Q: What are the two proteins, and how does the starting design sit?

A: The target is a bacterial NYN domain-containing protein: MNNYAFIDSQNLNLSIREQGWNLSFKRFRRYLEDKYGVRKAFIFIGYMPTNESLYTSLQEYGYILIFKPTLSLPDGKPKGNIDAELVLHTMIEYQNYDKVVIVTGDGDFHCLIEYLKKQNKLRRIIIPNRVKFSSLLRKFASDMTFMNDLREKLEYK

The starting design is a 64-residue minibinder: QRRRLRRRYRELFRVAVRIAIANLARRAREDGDDDTEEFYREARRLVKYIRRKFRIYVKKLLKK

In silico complex, binder last:
Amino acid sequence: MNNYAFIDSQNLNLSIREQGWNLSFKRFRRYLEDKYGVRKAFIFIGYMPTNESLYTSLQEYGYILIFKPTLSLPDGKPKGNIDAELVLHTMIEYQNYDKVVIVTGDGDFHCLIEYLKKQNKLRRIIIPNRVKFSSLLRKFASDMTFMNDLREKLEYK
Amino acid sequence: QRRRLRRRYRELFRVAVRIAIANLARRAREDGDDDTEEFYREARRLVKYIRRKFRIYVKKLLKK
């Protein structure tokens, strides 16, 4: 199938570290392709100059990086604008994919997920941590896969 | 074909705006923020940002 993935990397990274393991982004890219037919995987990530080798690796693994503003956000961050890039790109690419995989546990995406489900465009929600995800997403329980159950397959090392 | 593409992306733009505004409103409600004027100011900035990004993307699609 011709599916796309849209990945909120900050939510993902925080959730995996809280579980005490490290995600292999290389294996995760392959998992998305093999399991869900993902042809393009977009990562929404903050830009930090010291992380250039990370960004190079992610691109080599097959991710498309979309950079978000980083350090000016914690103190006076615009309301709603933090996650606008993911929502924006799911709509920009809407005609190009069959269905989408959304990787987040953040309730800010519940309206997007609801829209995609109603349009029969939702393939899966991958929840980074089953014990720390927004209650706003619980109504999509039948569409969920938990990263907790994928640790042995996706753990770095 | 150009006209049909522009109409389709105009509709997708409206959906993106609706979703983004709904998220902005939810966050204001959760934060207990009842400053209506600040909300509309932020909403206007958000719509302007989304419109600019859509316009750029549509130009790239039409340019080939």

Its first helix runs along the target's Val87, Met91, Cys111, Leu112 and Tyr115, with arginines pairing with target Asp108. Its second helix meets the target's Glu85, Leu88 and Ile92. All structures here, and every gain, loss or tie, are estimated by computation, not measured. Each variant is compared with the template, the best design so far.

Q: What does L46F do?

A: It is a large predicted loss. Leu46, on the binder's second helix, only grazes target Ala84, and with phenylalanine no reliable binding pose emerges. The rigid ring may be too bulky for that space.

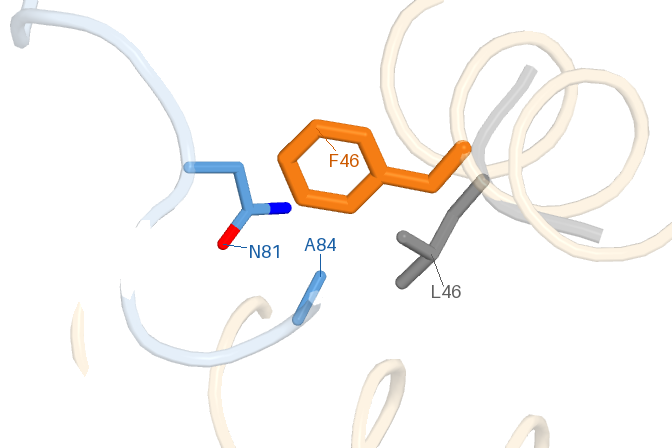
L46F near target Asn81 and Ala84, with the old side chain gray, the new one orange and target residues blue. Dashes in these pictures mark polar contacts in a single prediction; only those that persist from model to model count as bonds in the text.

Q: What about Y9K, Y49N and I50M together?

A: The calculation strongly disfavors them. Binder Tyr9 hydrogen-bonds to the backbone of target Ile92, binder Tyr49 to target Glu85, and binder Ile50 brushes target Leu88. The variant cannot be placed confidently. Giving up both tyrosines is a plausible cause, though no change is tested alone.

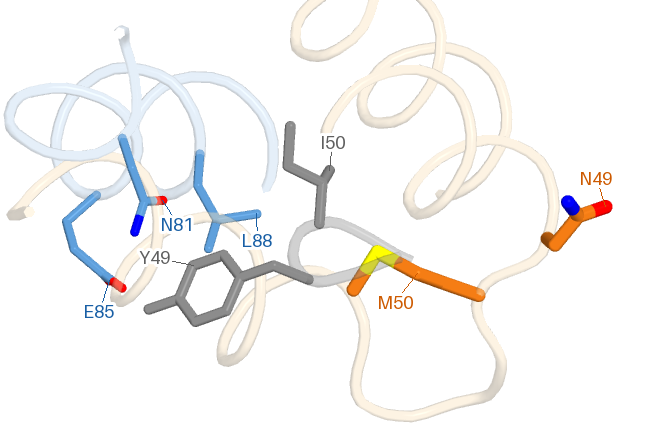
Y49N and I50M, laid onto the earlier pose, with target Asn81, Glu85 and Leu88.

Q: And R8I, early in the first helix?

A: It is predicted to be harmless. Binder Arg8 rests against target Gln95, whereas isoleucine meets target Tyr94 and the pose shifts. The binder's Leu5 and Tyr9 pick up Gln95, while its Val15 and Ala16 lose target Met91. These trades seem to cancel, and the template stays.

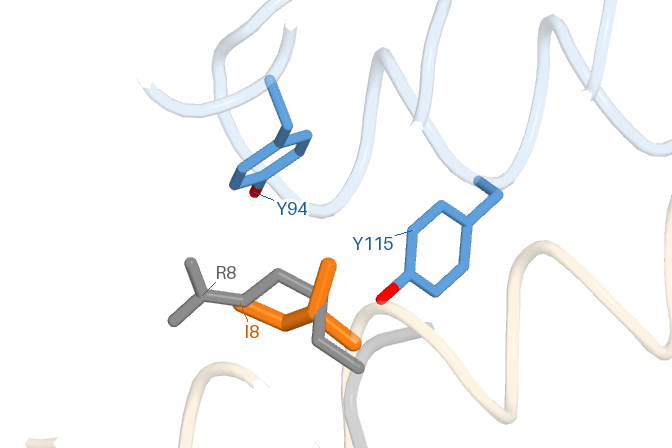
R8I with target Tyr94 and Tyr115, the old binder laid onto the new pose.

Q: How do V15W, I19M and L24Q fare?

A: They come out far behind in the prediction, with no dependable pose. Binder Val15 lies against the target's Met91 and Tyr115, and binder Ile19 nestles among its Val87, Cys111, Leu112 and Tyr115. Binder Leu24 has no steady contact. Tryptophan and methionine may fit this hydrophobic patch poorly, but their effects cannot be separated.

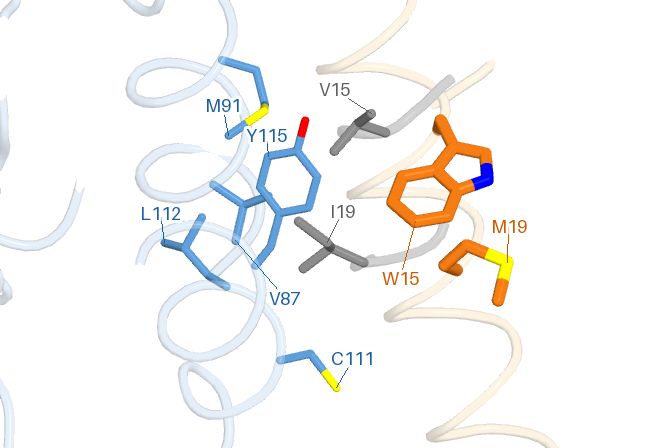
I19M and V15W, laid onto the earlier pose, with target Val87, Met91, Cys111, Leu112 and Tyr115.

Q: What happens with R26V?

A: It is a predicted gain and becomes the template. Arg26, in the binder's first helix, forms a salt bridge with target Asp108, hydrogen-bonds to the backbone of target Gly107 and touches the target's His110 and Leu136. Valine keeps the His110 contact. Fewer contacts do not explain a gain, but perhaps a compact hydrophobic group costs less to hold here than a long charged one, especially as binder Arg27 also pairs with Asp108.

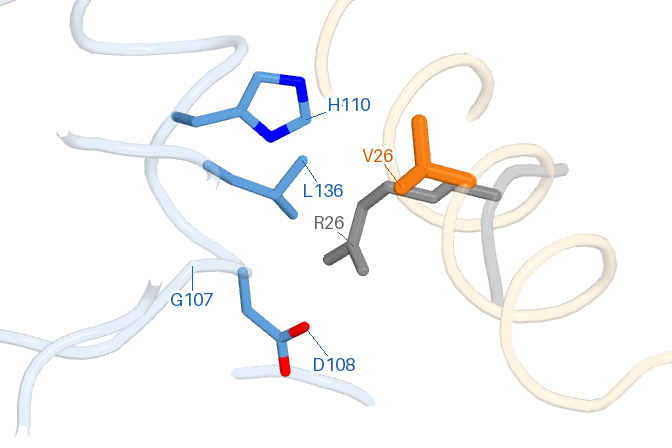
R26V with target Gly107, Asp108, His110 and Leu136.

Q: What do L24G, E30T and I50V do?

A: They are predicted to destabilize the complex severely, leaving its pose uncertain. Binder Leu24 has no steady contact, while the binder's Glu30 and Ile50 only skim target Leu136 and Leu88, respectively. Such light contacts explain little. Glycine might weaken the first helix.

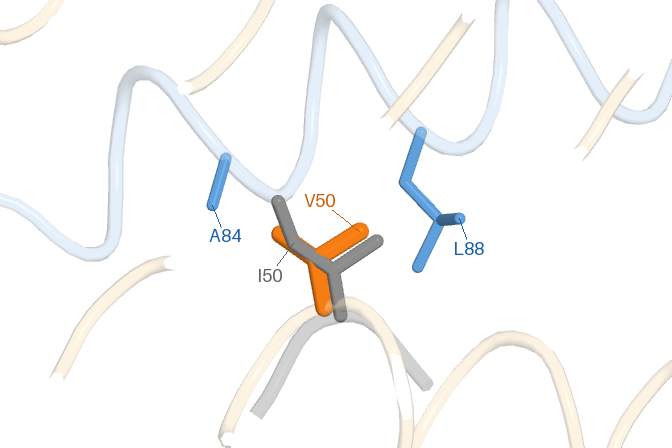
I50V with target Ala84 and Leu88.

Q: And V15A alone?

A: That is a predicted loss. Alanine still touches target Tyr115 but no longer reaches target Met91, and binder Leu12 loses Met91 too. Valine's branched side chain probably fills the space between the two target residues better.

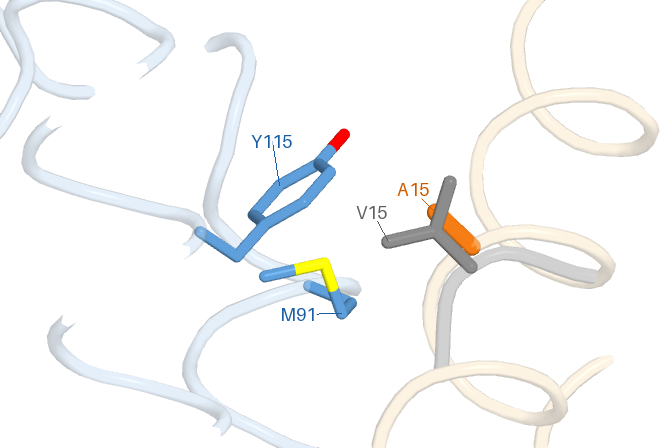
V15A with target Met91 and Tyr115.

Q: What of N23T, E30V and V58L?

A: The calculation favors them, and all three enter the template. Binder Thr23 sits against the target's Ile82 and Asp108, as asparagine did. The binder's Val30 and Leu58 give up faint contacts with target Leu136 and Ile92. Binder Arg27 gains a hydrogen bond to the backbone of target Asn81, while binder Leu12 loses target Met91. Threonine's methyl group may suit Ile82, but the credit belongs to the set.

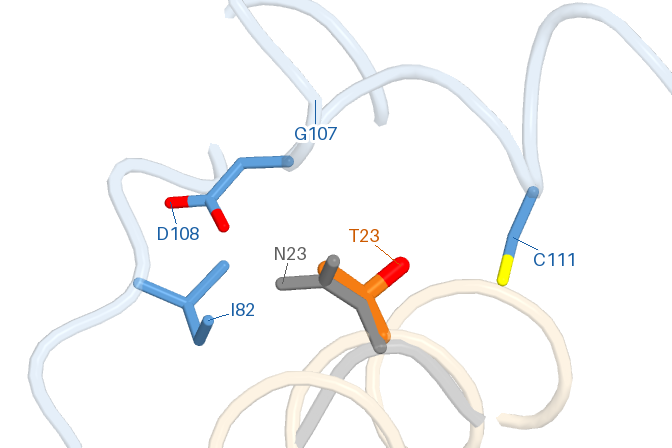
N23T with target Ile82, Gly107, Asp108 and Cys111.

Q: How does the variant with I19V, T23G and L24I compare?

A: It is predicted to be very harmful. Binder Val19 keeps the target's Val87, Cys111 and Leu112 but falls short of its Tyr115. Binder Gly23 loses target Ile82 and hardly meets target Asp108, and binder Ile24 loses leucine's contacts with the target's Gly80 and Ile82. Small gains elsewhere apparently cannot offset this thinner packing.

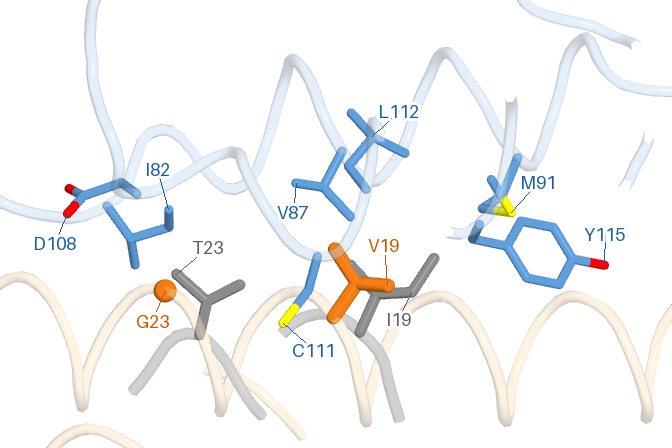
I19V and T23G with target Ile82, Val87, Asp108, Cys111, Leu112 and Tyr115.

Q: And A22G, V26G and E37D?

A: The prediction puts them far behind. Binder Gly26 loses valine's packing against the target's His110 and Leu136. Binder position 22 still just brushes target Cys111, and position 37 stays clear of the target. Binder Thr23 gains a hydrogen bond to the backbone of target Asp108, but lost packing and a glycine-loosened helix probably outweigh it.

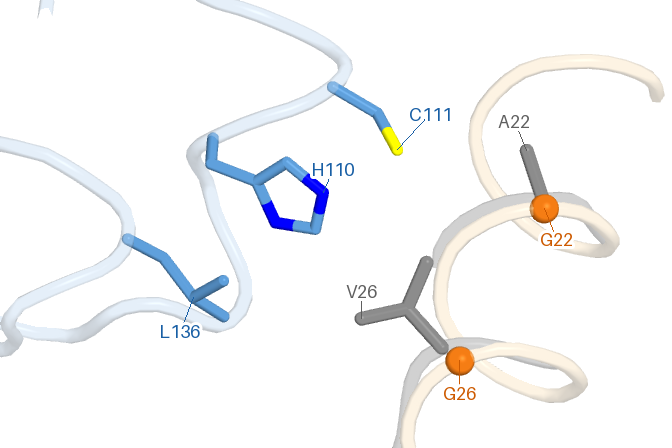
V26G and A22G with target His110, Cys111 and Leu136.

Q: What comes of R27K, D33N and K59R?

A: The prediction is essentially unchanged, so the template stands. Binder Lys27 retains the salt bridge to target Asp108, though it loses target Ile82 and the hydrogen bond to target Asn81. Asn33, in the binder's loop, drops aspartate's salt bridge with target Lys79, and binder position 59 has no steady contact either way. Keeping the positive charge at 27 may be enough.

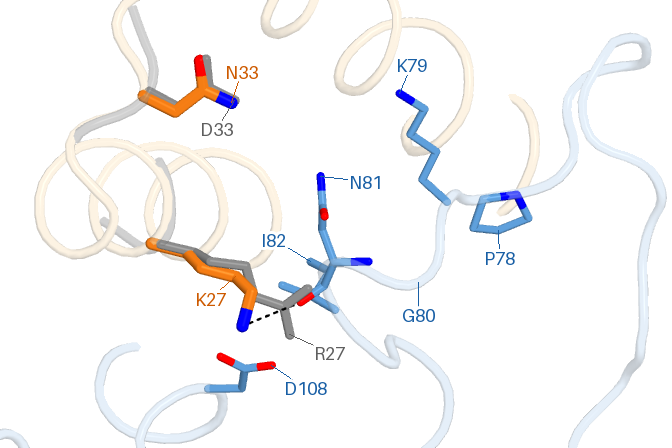
R27K and D33N with target Lys79, Asn81, Ile82 and Asp108.

Q: What about E38D, E42L and L46M, on the second helix?

A: They amount to a predicted loss. Binder Asp38 gives up a faint contact with target Lys79, and binder Leu42 loses target Gly80. Binder Met46 packs more closely than leucine against the target's Ile82 and Ala84. Acidic side chains with glutamate's reach may suit this lysine-bearing target loop, though the cause is not isolated.

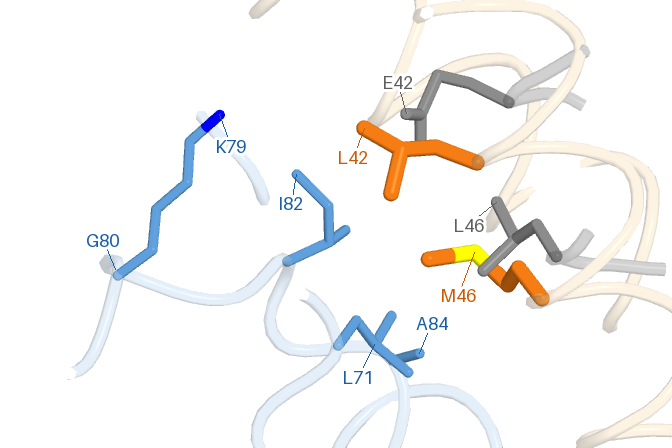
E42L and L46M with target Lys79, Gly80, Ile82 and Ala84.

Q: And L24S, K53M and Y57F?

A: These are heavily disfavored by the calculation. In the template, binder Leu24 touches the target's Gly80 and Ile82, binder Lys53 its Leu88, and binder Tyr57 its Ile92. The variant has no trustworthy pose, so it is unclear whether the lost hydrophobic bulk, charge or hydroxyl matters most.

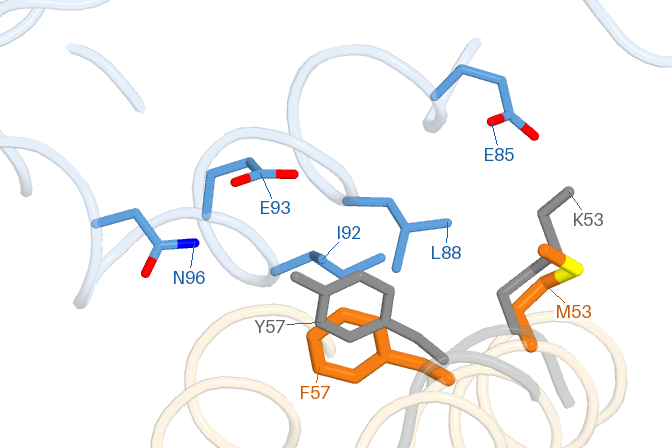
Y57F and K53M, laid onto the earlier pose, with target Glu85, Leu88, Ile92 and Glu93.

Q: How do L24W, R27H and D33Y turn out?

A: They bring a large predicted loss. Binder Trp24 keeps target Ile82 but loses target Gly80. Binder His27 offers target Asp108 a hydrogen bond in place of a salt bridge, and binder Tyr33 trades the salt bridge with target Lys79 for a hydrogen bond to the Gly80 backbone. Binder Val26 also loses target His110. Histidine, mostly uncharged, may be a poorer partner for Asp108 than arginine or lysine.

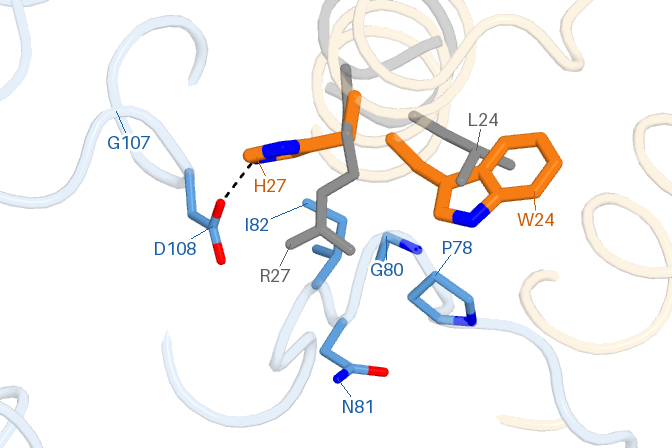
R27H and L24W with target Gly80, Asn81, Ile82 and Asp108.

Q: What is the result of Y9M, V15L and I19W?

A: The complex is predicted to be greatly destabilized, and no convincing pose is found. Methionine lacks the hydroxyl with which binder Tyr9 can bond to the backbone of target Ile92. Larger side chains at binder positions 15 and 19 may also overfill the patch around the target's Met91 and Tyr115.

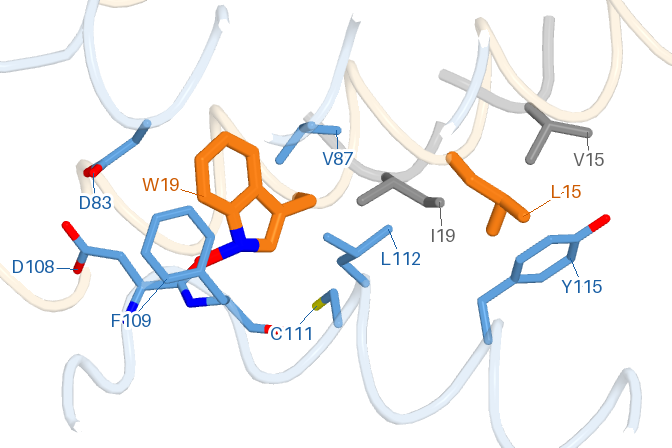
I19W and V15L with target Val87, Cys111, Leu112 and Tyr115.

Q: What about L12N, R14L and A20L?

A: They are predicted to be helpful and are carried into the template. Binder Leu20 reaches the target's Ala84 and Val87, where alanine had no steady contact. Binder Asn12 meets target Met91 instead of Tyr94, and binder Leu14 stays off the interface. The binder's Phe13 gains target Leu88, its Ile19 gains Met91, and its Tyr57 hydrogen-bonds to target Glu93. Meanwhile, binder Tyr9 loses its hydrogen bond and binder Lys53 loosens from Leu88. Broader hydrophobic packing is a reasonable explanation, though no single change can be credited.

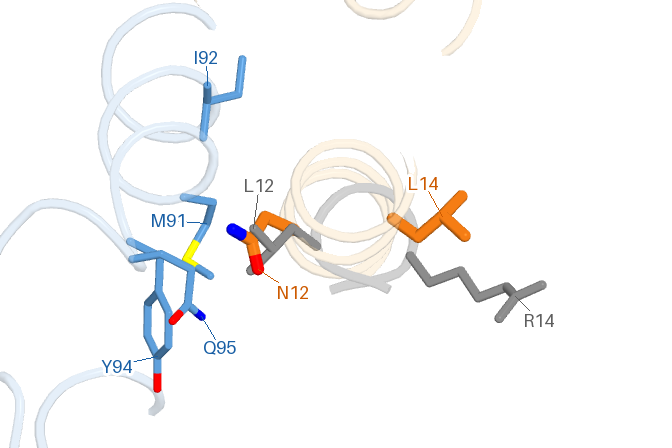
L12N and R14L with target Met91, Ile92, Tyr94 and Gln95.

Q: And R2K, L5I and R8D?

A: They fall far behind in the prediction, without a reliable pose. The binder's Arg2 and Leu5 have no steady contacts, while its Arg8 lies against target Gln95. That makes the charge reversal at position 8 the natural suspect, though this variant cannot prove it.

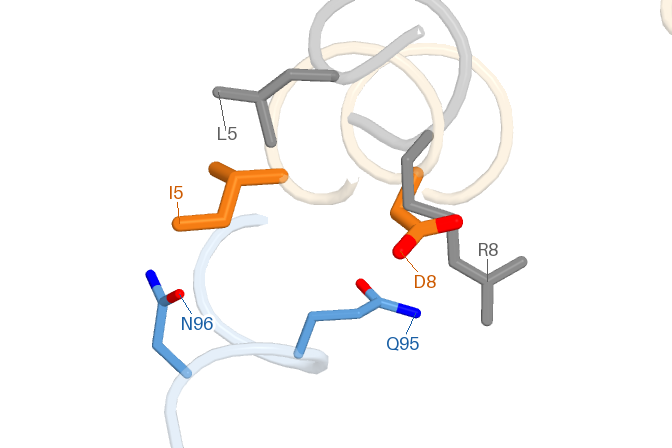
R8D and L5I with target Gln95 and Asn96.

Q: What happens with R8D, R27K and K53M?

A: This is another large predicted loss, with no settled pose. Besides Arg8 on target Gln95, the changes affect binder Arg27, which pairs with target Asp108, and binder Lys53, which skims the target's Phe67, Glu85 and Leu88. R27K was tolerated in an earlier combination, so the other two seem likelier causes.

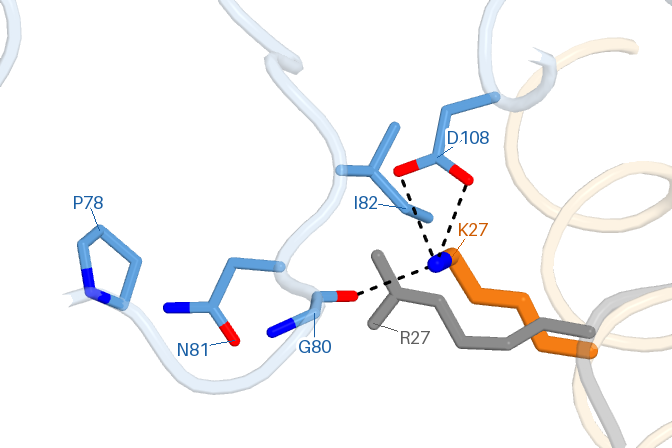
R27K with target Gly80, Asn81, Ile82 and Asp108.

Q: And R8D by itself?

A: It is predicted to be very harmful, again leaving the pose uncertain, and could account for both preceding losses. Since isoleucine was tolerated here in the starting design, positive charge seems dispensable. More likely, a short, negatively charged side chain sits poorly beside the target's Tyr94 and Gln95.

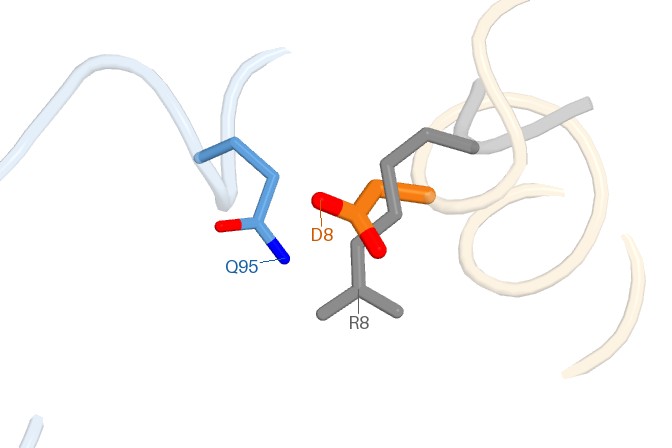
R8D with target Gln95.

Q: Which design is best overall?

A: The one carrying L12N, R14L, A20L, N23T, R26V, E30V and V58L. It comes out far ahead of the start, with a confidently predicted interface.

Its sequence is: QRRRLRRRYRENFLVAVRILIATLAVRARVDGDDDTEEFYREARRLVKYIRRKFRIYLKKLLKK

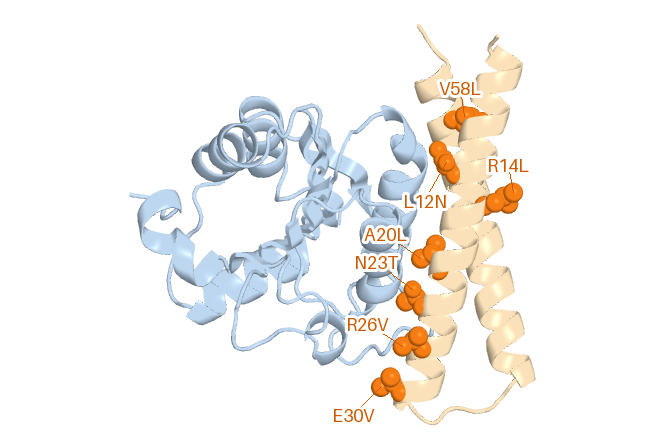
The final complex, with the target pale blue, the binder pale orange and side chains that differ from the start as orange spheres.

Q: What does this target want from a binder?

A: The predictions favor a first helix with medium-sized hydrophobic side chains, Val15, Ile19 and Leu20, covering the target's Ala84, Val87, Met91, Cys111, Leu112 and Tyr115. Further along, they favor binder Thr23 and Leu24 against target Ile82, a compact Val26 against target His110, and a positive charge at 27 for target Asp108. The binder's aromatic Tyr9, Phe13, Phe54 and Tyr57 cover the target's Leu88 and Ile92, while its Tyr49 and Tyr57 hydrogen-bond to target Glu85 and Glu93.

The clearest things to avoid in the binder are aspartate at 8, phenylalanine at 46 and alanine at 15. On the less direct evidence of combined changes, the predictions also disfavor tryptophan at 15 or 19 and glycine within the first helix.